The target was a DUF2605 domain-containing protein from an unclassified Spirulina, possibly just one domain of it.

Target sequence: MRSPEPSELVPALLEPLLDDFLYWFGQSIDRLETAPLAFMDAAEQQQLLQSIQTAVQEVRSAKALLQATGVGVAPETLATWHHWVMQGWHVAQQQRSAESASGDDNIQQQ

Starting nanobody binder, numbered sequentially along the chain: QVQLVESGGGLVQAGGSLRLSCAASGITISNALMGWYRQAPGKERELVAGISIRVGLTYYADSVKGRFTISRDNAKNTVYLQMNSLKPEDTAVYYCAALDRYGEEPEYWGQGTQVTVSS

Predicted structure:
Amino acid sequence: MRSPEPSELVPALLEPLLDDFLYWFGQSIDRLETAPLAFMDAAEQQQLLQSIQTAVQEVRSAKALLQATGVGVAPETLATWHHWVMQGWHVAQQQRSAESASGDDNIQQQ
Amino acid sequence: QVQLVESGGGLVQAGGSLRLSCAASGITISNALMGWYRQAPGKERELVAGISIRVGLTYYADSVKGRFTISRDNAKNTVYLQMNSLKPEDTAVYYCAALDRYGEEPEYWGQGTQVTVSS
């Protein structure tokens, strides 16, 4: 039976997930801070960077609260952070696609 | 030599259902963040559904919430996307993607499977 306290997920399972988000956010921040990306406006890149940096602070606060009180994270909040992980993942995929075969620039076997 | 192989796409009438599968090899999905993306003609690739397998938590795009369900079978190293009440707007190439927590090159993508919803 799914418990009515899903926000009280076992801390041993939830905390590793929060650490995973922080790890992937760090990768995205590194990517976005290293150099301007040709496929993004500079303003769009800075805005994405800011959003991910904000998510990092939110996850850190949630982790601290979980550790201090055992209070979990709402599913919709986790979904929001997952969205930002996937946005960073989308940027990485766009960068890899541009390097390997971006349309007709380099003919790579399909 | 990681591979993600999508299957289950096809042509279906509006209101119908399809079940996509993403079979992984070369990684164990129990440690991965998994997701389905789609790219419709003329649109950017978008997240449809995601799952943190370690916790079992799932996430959905607002446009598919209540109609699509992501799930996994760790023993078969496979992630599924059950798509119900399909609409023409769901027409897209659907991609399975994995973010491996422990790999140095953590991002893997399948080649995609076409889903076409006709009226």
């Amino acid at each position: 039976m799914r418990s009515p306290e899903p926000s009280e997920l076992v801390p041993a399972l939830l905390e590793p997930l929060l650490d995973d988000f922080l790890y992937w956010f760090g990768q995205s921040i590194d990517r976005l801070e290293t150099a301007p990306l040709a496929f993004m406006d500079a303003a769009e890149q800075q805005q994405l960077l800011q959003s991910i940096q904000t998510a990092v602070q939110e996850v850190r606060s949630a982790k601290a609260l979980l550790q201090a009180t055992g209070v979990g994270v709402a599913p919709e909040t986790l979904a929001t952070w997952h969205h930002w992980v996937m946005q960073g993942w989308h940027v990485a995929q766009q960068q890899r696609s541009a390097e390997s075969a971006s349309g007709d620039d380099n003919i790579q076997q399909q | 030599q990681v591979q993600l192989v999508e299957s289950g796409g096809g042509l279906v009438q509006a209101g119908g259902s399809l079940r996509l599968s993403c079979a992984a090899s070369g990684i164990t999905i129990s440690n991965a963040l998994m997701g389905w993306y789609r790219q419709a003609p003329g649109k950017e690739r978008e997240l449809v559904a995601g799952i943190s397998i370690r916790v079992g938590l799932t996430y959905y795009a607002d446009s598919v919430k209540g109609r699509f369900t992501i799930s996994r079978d760790n023993a078969k190293n496979t992630v599924y996307l059950q798509m119900n009440s399909l609409k023409p707007e769901d027409t897209a190439v659907y991609y399975c993607a994995a973010l491996d927590r422990y790999g140095e090159e953590p991002e893997y993508w399948g080649q995609g499977t076409q889903v076409t919803v006709s009226s």

All structures and binding effects described here are computed predictions, not experimental findings.

The first design combined S52Y, Y59F, L99N and R101F. In the binder's CDR2, Ser52 had rested on target Leu17, and Tyr59 on target Leu78, Ala79 and His82. In CDR3, Leu99 had lain against target Trp24 and Trp89, while Arg101 formed a salt bridge with target Asp20. Carrying these mutations, the binder was predicted to bind worse than the starting design, which remained the running best. No reliable pose emerged. Removing both a charge pair and a hydrophobic contact may have hurt, but the effects could not be separated.

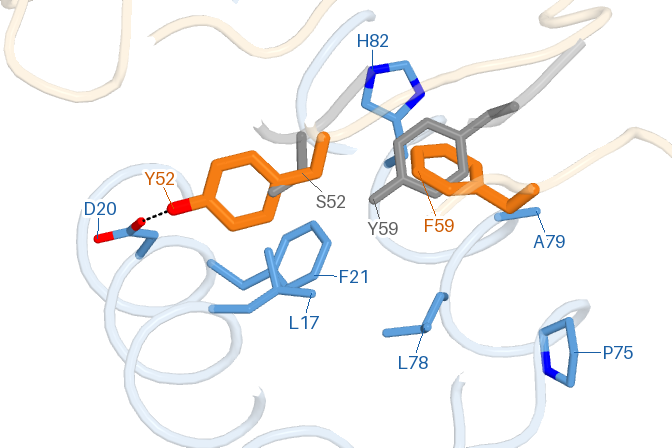
Y59F and S52Y near target Leu17, Leu78 and His82, with old side chains gray, new ones orange and target residues blue. In every panel, a dashed line is a polar contact in that particular model; the discussion ignores those that don't recur across predictions.

The next design made I51M, R54Q, L57S and Y59N, all in CDR2. Ile51 had grazed target His82, Arg54 had paired with target Asp20, and Leu57 and Tyr59 had both covered target Leu78. Built from the running best, this variant was predicted to be much the weaker binder. Its placement was uncertain, though smaller polar residues at 57 and 59 would plausibly cover a hydrophobic patch poorly.

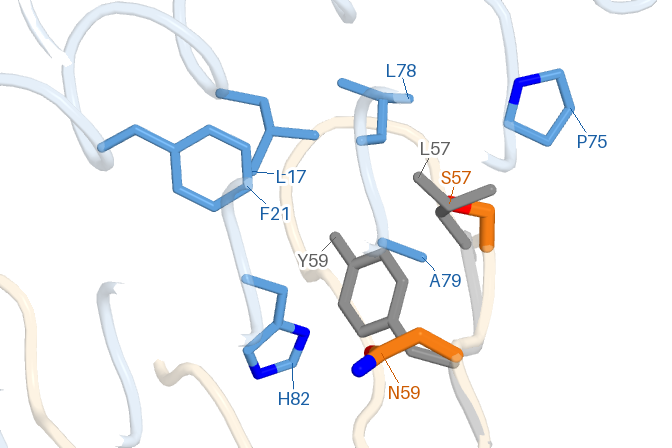
Y59N and L57S, overlaid on the earlier pose, near target Leu78, Ala79 and His82.

Y59W then changed only the tyrosine lying on target Leu78, Ala79 and His82. Relative to the running best, it made the nanobody a far better predicted binder, and it was carried forward. The pose shifted, with Trp59 packing on target His83 and Met86 and hydrogen bonding to His83. Binder Ile53 also gained contact with target Asp20, and binder Arg54 with target Pro16. The indole probably suited this site by offering a broad face together with a hydrogen bond donor.

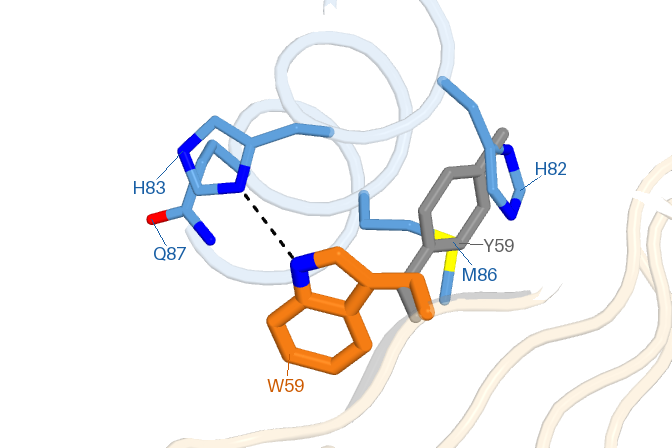
Y59W beside target His82, His83 and Met86, with the old binder overlaid on the new pose.

S52F replaced a small CDR2 serine that now sat against target His82. Predicted binding improved greatly, and this design became the running best. Phe52 reached target Leu17, Asp20 and Phe21 while still touching His82. The contacts just gained by binder Ile53 and Arg54 were lost, as was a backbone hydrogen bond from binder Leu57 to target His82. Filling a largely nonpolar space between target helices apparently outweighed those losses.

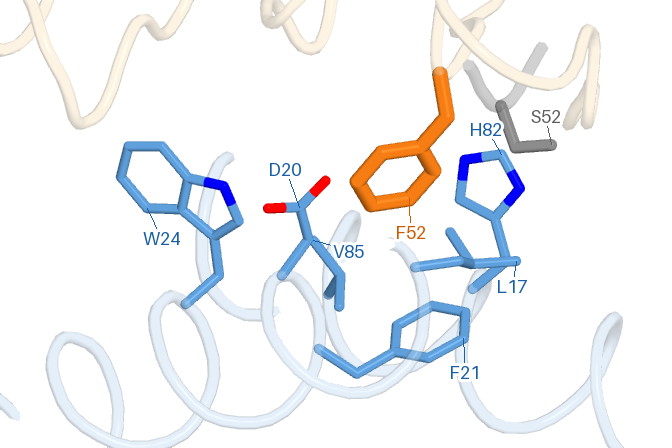
S52F among target Leu17, Asp20, Phe21 and His82.

G50Y put a ring on a CDR2 glycine that had only brushed target His82 and Met86. It seemed to leave predicted affinity far lower. The complex could not be modelled with confidence, perhaps because there was no room for a bulky side chain so close to the target helix.

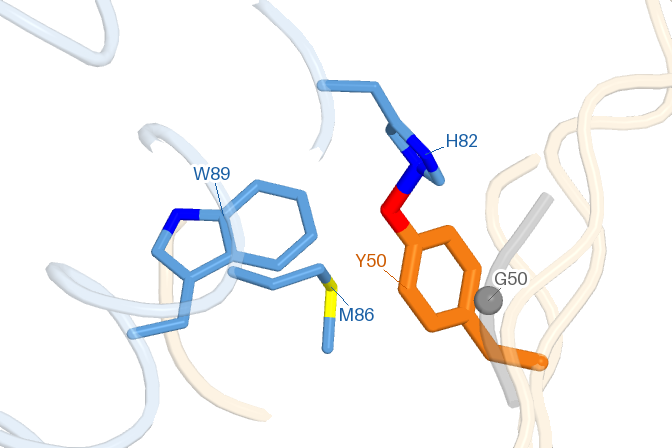
G50Y near target His82, Met86 and Trp89.

R101L altered a CDR3 arginine with several roles: a salt bridge to target Asp20, a hydrogen bond to the backbone of Asp19, and packing on Tyr23 and Trp24. With leucine in place, predicted binding was much weaker than for the running best. No dependable pose was found. Leucine can pack against aromatic rings but cannot supply either polar interaction, which likely explained the drop.

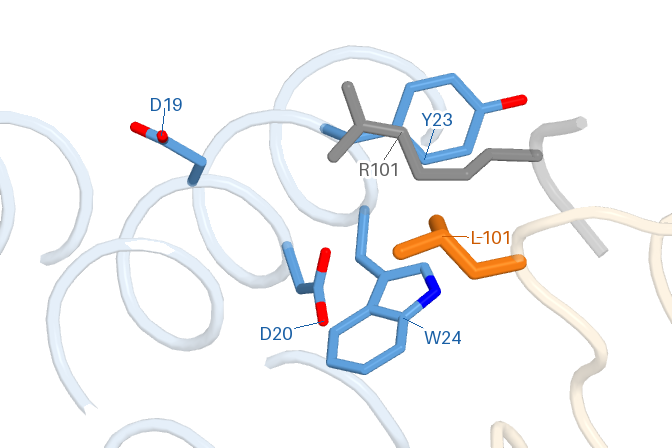
R101L beside target Asp19, Asp20, Tyr23 and Trp24.

F52Y, R54F, G56D and W59Y were tried together in CDR2. Phe52 had sat among target Leu17, Asp20, Phe21 and His82, Arg54 had skimmed target Leu13 and Pro16, and Gly56 had no lasting contact. Trp59 had lain along target His82, His83 and Met86. Carrying this set, the binder was expected to bind far worse than the running best. Tyr52 hydrogen bonded to target Asp20 but left Phe21 and His82, while Tyr59 lost the target His82 contact and the bond to His83. Phe54 packed on target Leu13 and Pro16, and Asp56 stayed unengaged. Poorer packing at 52 and 59 was a plausible cause, although no mutation was isolated.

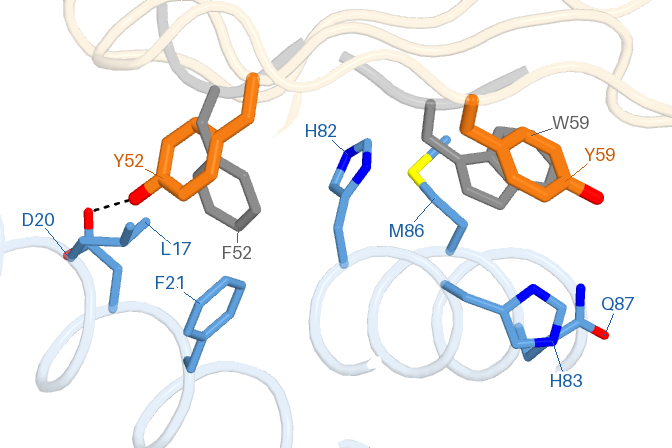
F52Y and W59Y near target Asp20, Phe21, His82 and His83.

Another design joined V55I, L57Q, W59Y and R101I. Val55 had touched target Leu9, Leu13 and Leu17, and Leu57 had touched target Leu17 and His82. Trp59 and Arg101 had bonded to target His83 and Asp20, respectively. This variant of the running best was computed to be by far the weaker binder. Its pose was unresolved. Losing the arginine might have been enough, given R101L, so little could be learned about the other mutations.

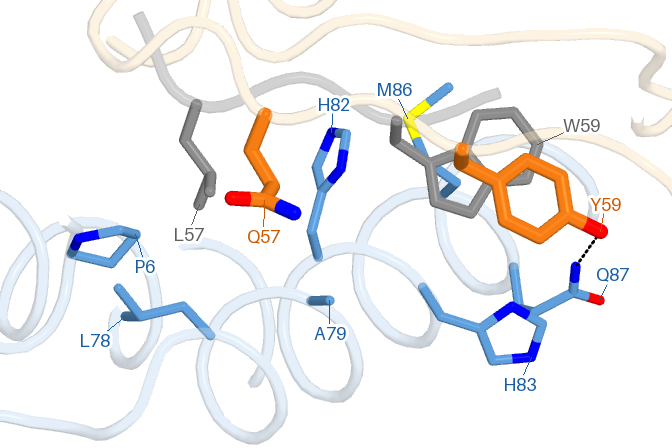
W59Y and L57Q near target Leu78, His82, His83 and Met86.

L57I exchanged the CDR2 leucine on target Leu17 and His82 for its isomer. Relative to the running best, it made a much poorer predicted binder. Ile57 kept target His82 but no longer reached Leu17. Isoleucine branches closer to the backbone, so the position appeared to need the right shape as well as hydrophobicity.

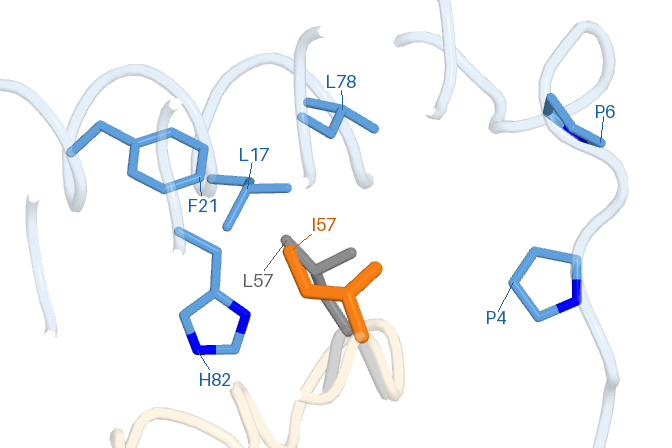
L57I near target Leu17, Leu78 and His82.

R101H returned to the arginine that engaged target Asp19, Asp20, Tyr23 and Trp24. Modelled binding worsened sharply. His101 still packed on both target rings and hydrogen bonded to Asp20, but the salt bridge and the bond to the Asp19 backbone were gone. Binder Arg45 also lost contact with target Gln93. A shorter, mostly neutral side chain seemed unable to replace arginine's reach and charge.

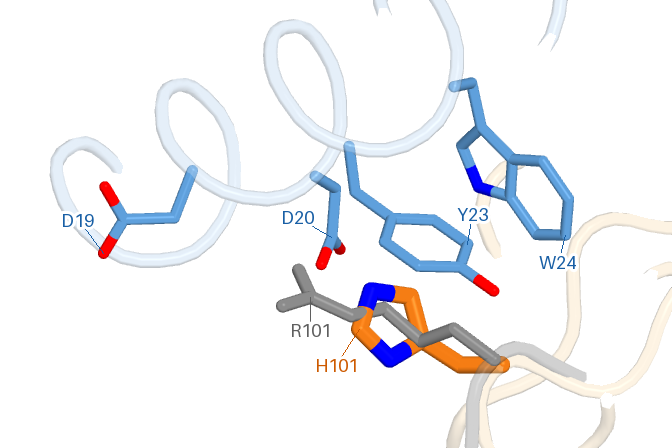
R101H beside target Asp19, Asp20, Tyr23 and Trp24.

S30I, F52W, I53P and W59Y came next. Ser30 in CDR1 and Ile53 in CDR2 had no steady partners, whereas Phe52 and Trp59 flanked target His82. The combination appeared to leave predicted affinity much lower, and it gave no trustworthy pose. Tryptophan may have crowded position 52, proline may have bent the loop, or the smaller ring at 59 may have been responsible.

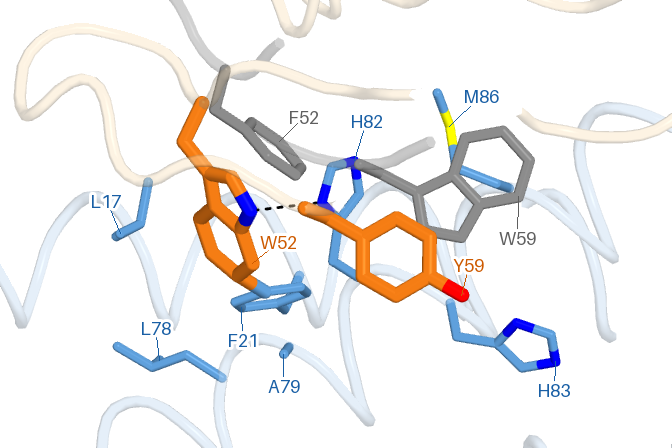
F52W and W59Y near target Leu17, Phe21, His82 and Met86.

The following design carried M34I, G50D, V55L and E107W. Met34 had lightly touched target Trp89, Gly50 had brushed target His82 and Met86, and Val55 had met target Leu9, Leu13 and Leu17. Glu107 in CDR3 had hydrogen bonded to target Trp89 and formed a salt bridge with Arg96. With these mutations in place, predicted binding was far weaker than for the running best. The binder could not be placed reliably. Burying a charge at 50 and removing the charge pair at 107 were both possible causes.

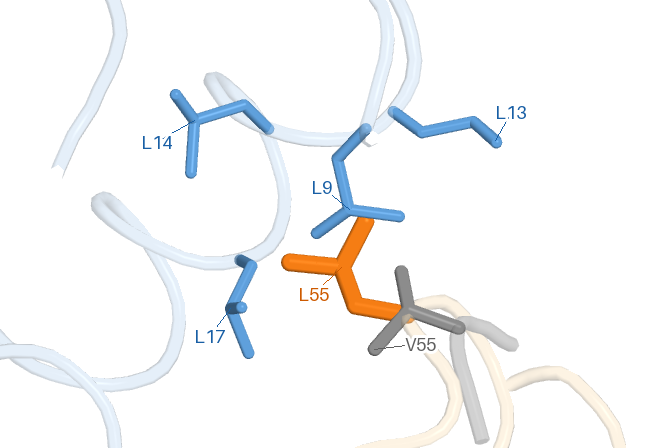
V55L, overlaid on the earlier pose, near target Leu9, Leu13 and Leu17.

L33F enlarged a CDR1 leucine that had rested on target Met86 and Trp89. Carrying it, the binder was predicted to bind much worse than the running best. The resulting pose was uncertain, but a rigid ring may have been too large for a space that leucine already filled.

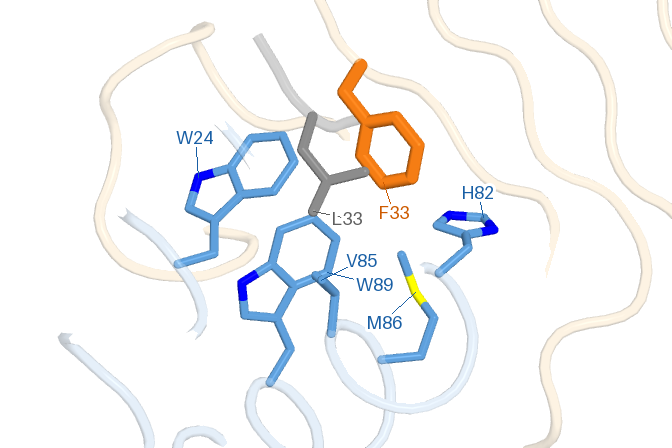
L33F among target Trp24, His82, Met86 and Trp89.

V55M, L57S, L99V and R101H spanned two loops. Val55 and Leu57 had shared target Leu17, Leu99 had packed on target Trp24 and Trp89, and Arg101 had paired with target Asp20. Built from the running best, the variant was a far weaker binder in the prediction. No convincing pose resulted. R101H had already been costly alone, and shortening both leucines may have added to the loss.

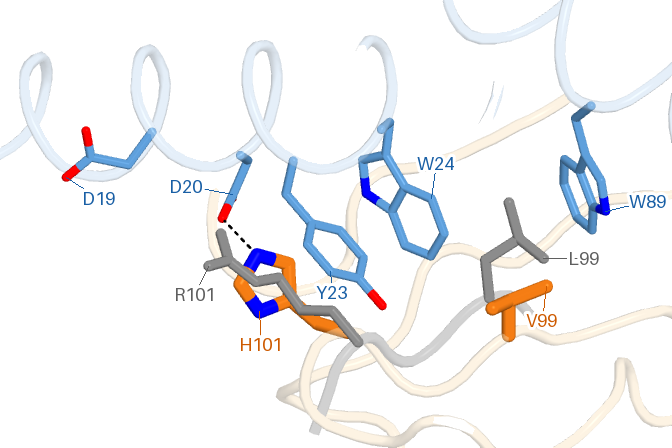
R101H and L99V near target Asp20, Tyr23, Trp24 and Trp89.

M34P changed a CDR1 methionine that had made only glancing contact with target Trp89. Relative to the running best, it produced a much poorer predicted binder. There was no reliable pose, and so slight a contact did not explain the result. This side chain usually points into the nanobody core, where proline could have disturbed the fold and the neighboring Leu33.

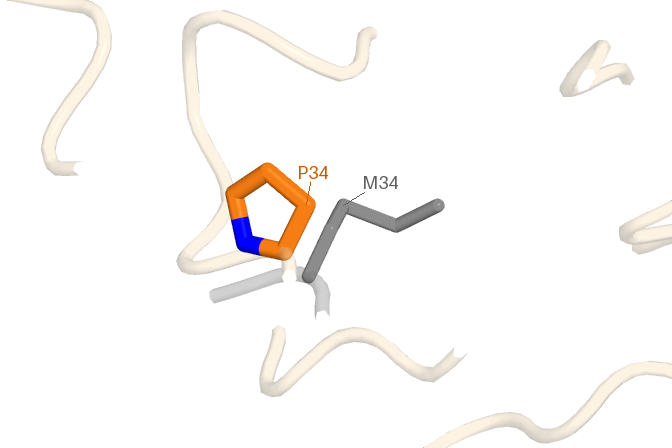
M34P, with no target residue close enough to be drawn.

F52Q placed a polar side chain where the ring had met target Leu17, Asp20, Phe21 and His82. Predicted binding worsened. Gln52 kept target Leu17 and hydrogen bonded to Asp20, but lost Phe21 and His82. Binder Leu47 gained target His90, Arg54 regained target Pro16, and the Leu57 backbone again bonded to target His82, while Arg45 left target Gln93. The new interactions apparently fell short of replacing the aromatic packing.

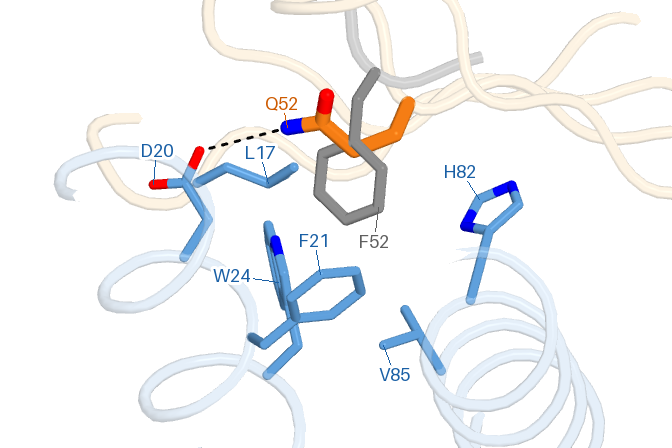
F52Q among target Leu17, Asp20, Phe21 and His82.

L57K introduced a charge at the leucine lying against target Leu17 and His82. It seemed to leave computed affinity far lower. The pose was indeterminate, but lysine's charged tip would probably be hard to accommodate on this mostly nonpolar patch.

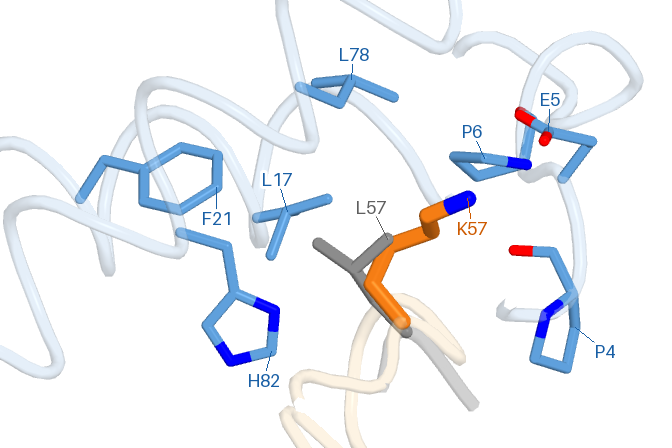
L57K, overlaid on the earlier pose, near target Leu17, Leu78 and His82.

S30I, G35V, I53V and P106Y were then combined. Ser30 and Ile53 had no steady target contacts, Gly35 in CDR1 had just reached target Trp89, and Pro106 in CDR3 had grazed target Trp24. With these in place, predicted binding was stronger than for the running best, and all were kept. Val35 packed on target Met86 and Trp89, and Tyr106 on target Trp24, while Ile30 and Val53 stayed out of contact. In the binder's framework, Tyr37 gained packing and a hydrogen bond with target His90, and Leu47 reached target Trp89. Binder Leu33 lost target Trp89, Arg45 lost target Gln93, and Arg101 lost its bond to the target Asp19 backbone. Fuller coverage of the tryptophans was a likely reason for the gain, though no single mutation could be credited.

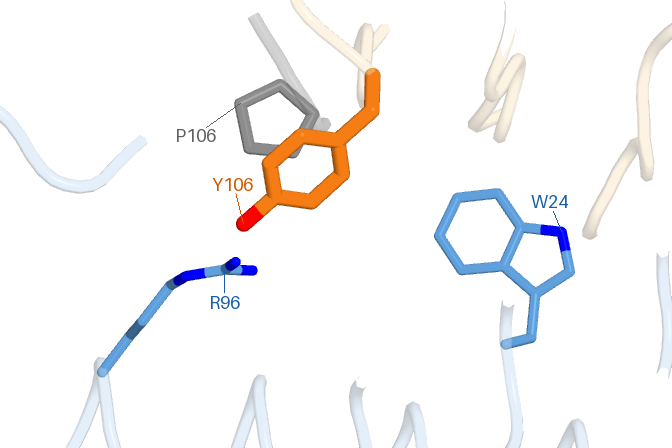
P106Y near target Trp24 and Arg96.

That design was the overall best, carrying S30I, G35V, S52F, I53V, Y59W and P106Y. It was predicted to bind far better than the starting nanobody, with a confidently modelled interface.

Final sequence: QVQLVESGGGLVQAGGSLRLSCAASGITIINALMVWYRQAPGKERELVAGIFVRVGLTWYADSVKGRFTISRDNAKNTVYLQMNSLKPEDTAVYYCAALDRYGEEYEYWGQGTQVTVSS

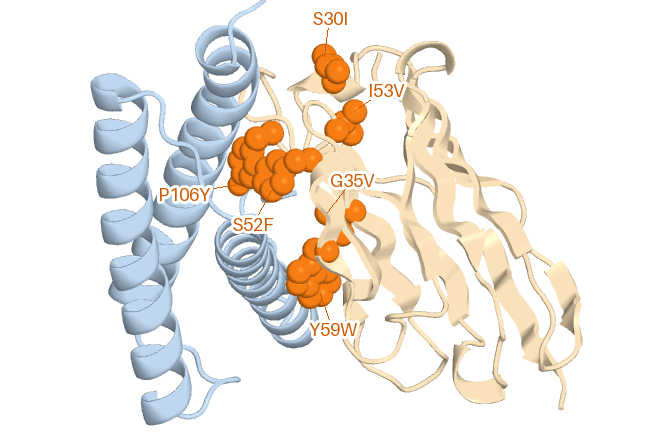
The final complex, with the target pale blue, the binder pale orange and side chains that differ from the start shown as orange spheres.

Overall, the predictions favored a binder that covered the target's hydrophobic helical face with closely fitted side chains. The clearest preferences were phenylalanine at binder position 52, among target Leu17, Phe21 and His82, and tryptophan at 59, lying on target His82 and Met86 and bonding to His83. Binder Leu33, Val35, Leu47, Val55, Leu57, Leu99 and Tyr106 extended the nonpolar cover, with framework Tyr37 and Trp109 against target Trp89 and Gln93. At the edges, the predictions favored arginine at 101 opposite target Asp20. Glu107 paired with target Arg96, although it was never tested alone. They disfavored removing the charge at 101, adding bulk at 33 or 50, and placing glutamine at 52, proline at 34, or either isoleucine or lysine at 57.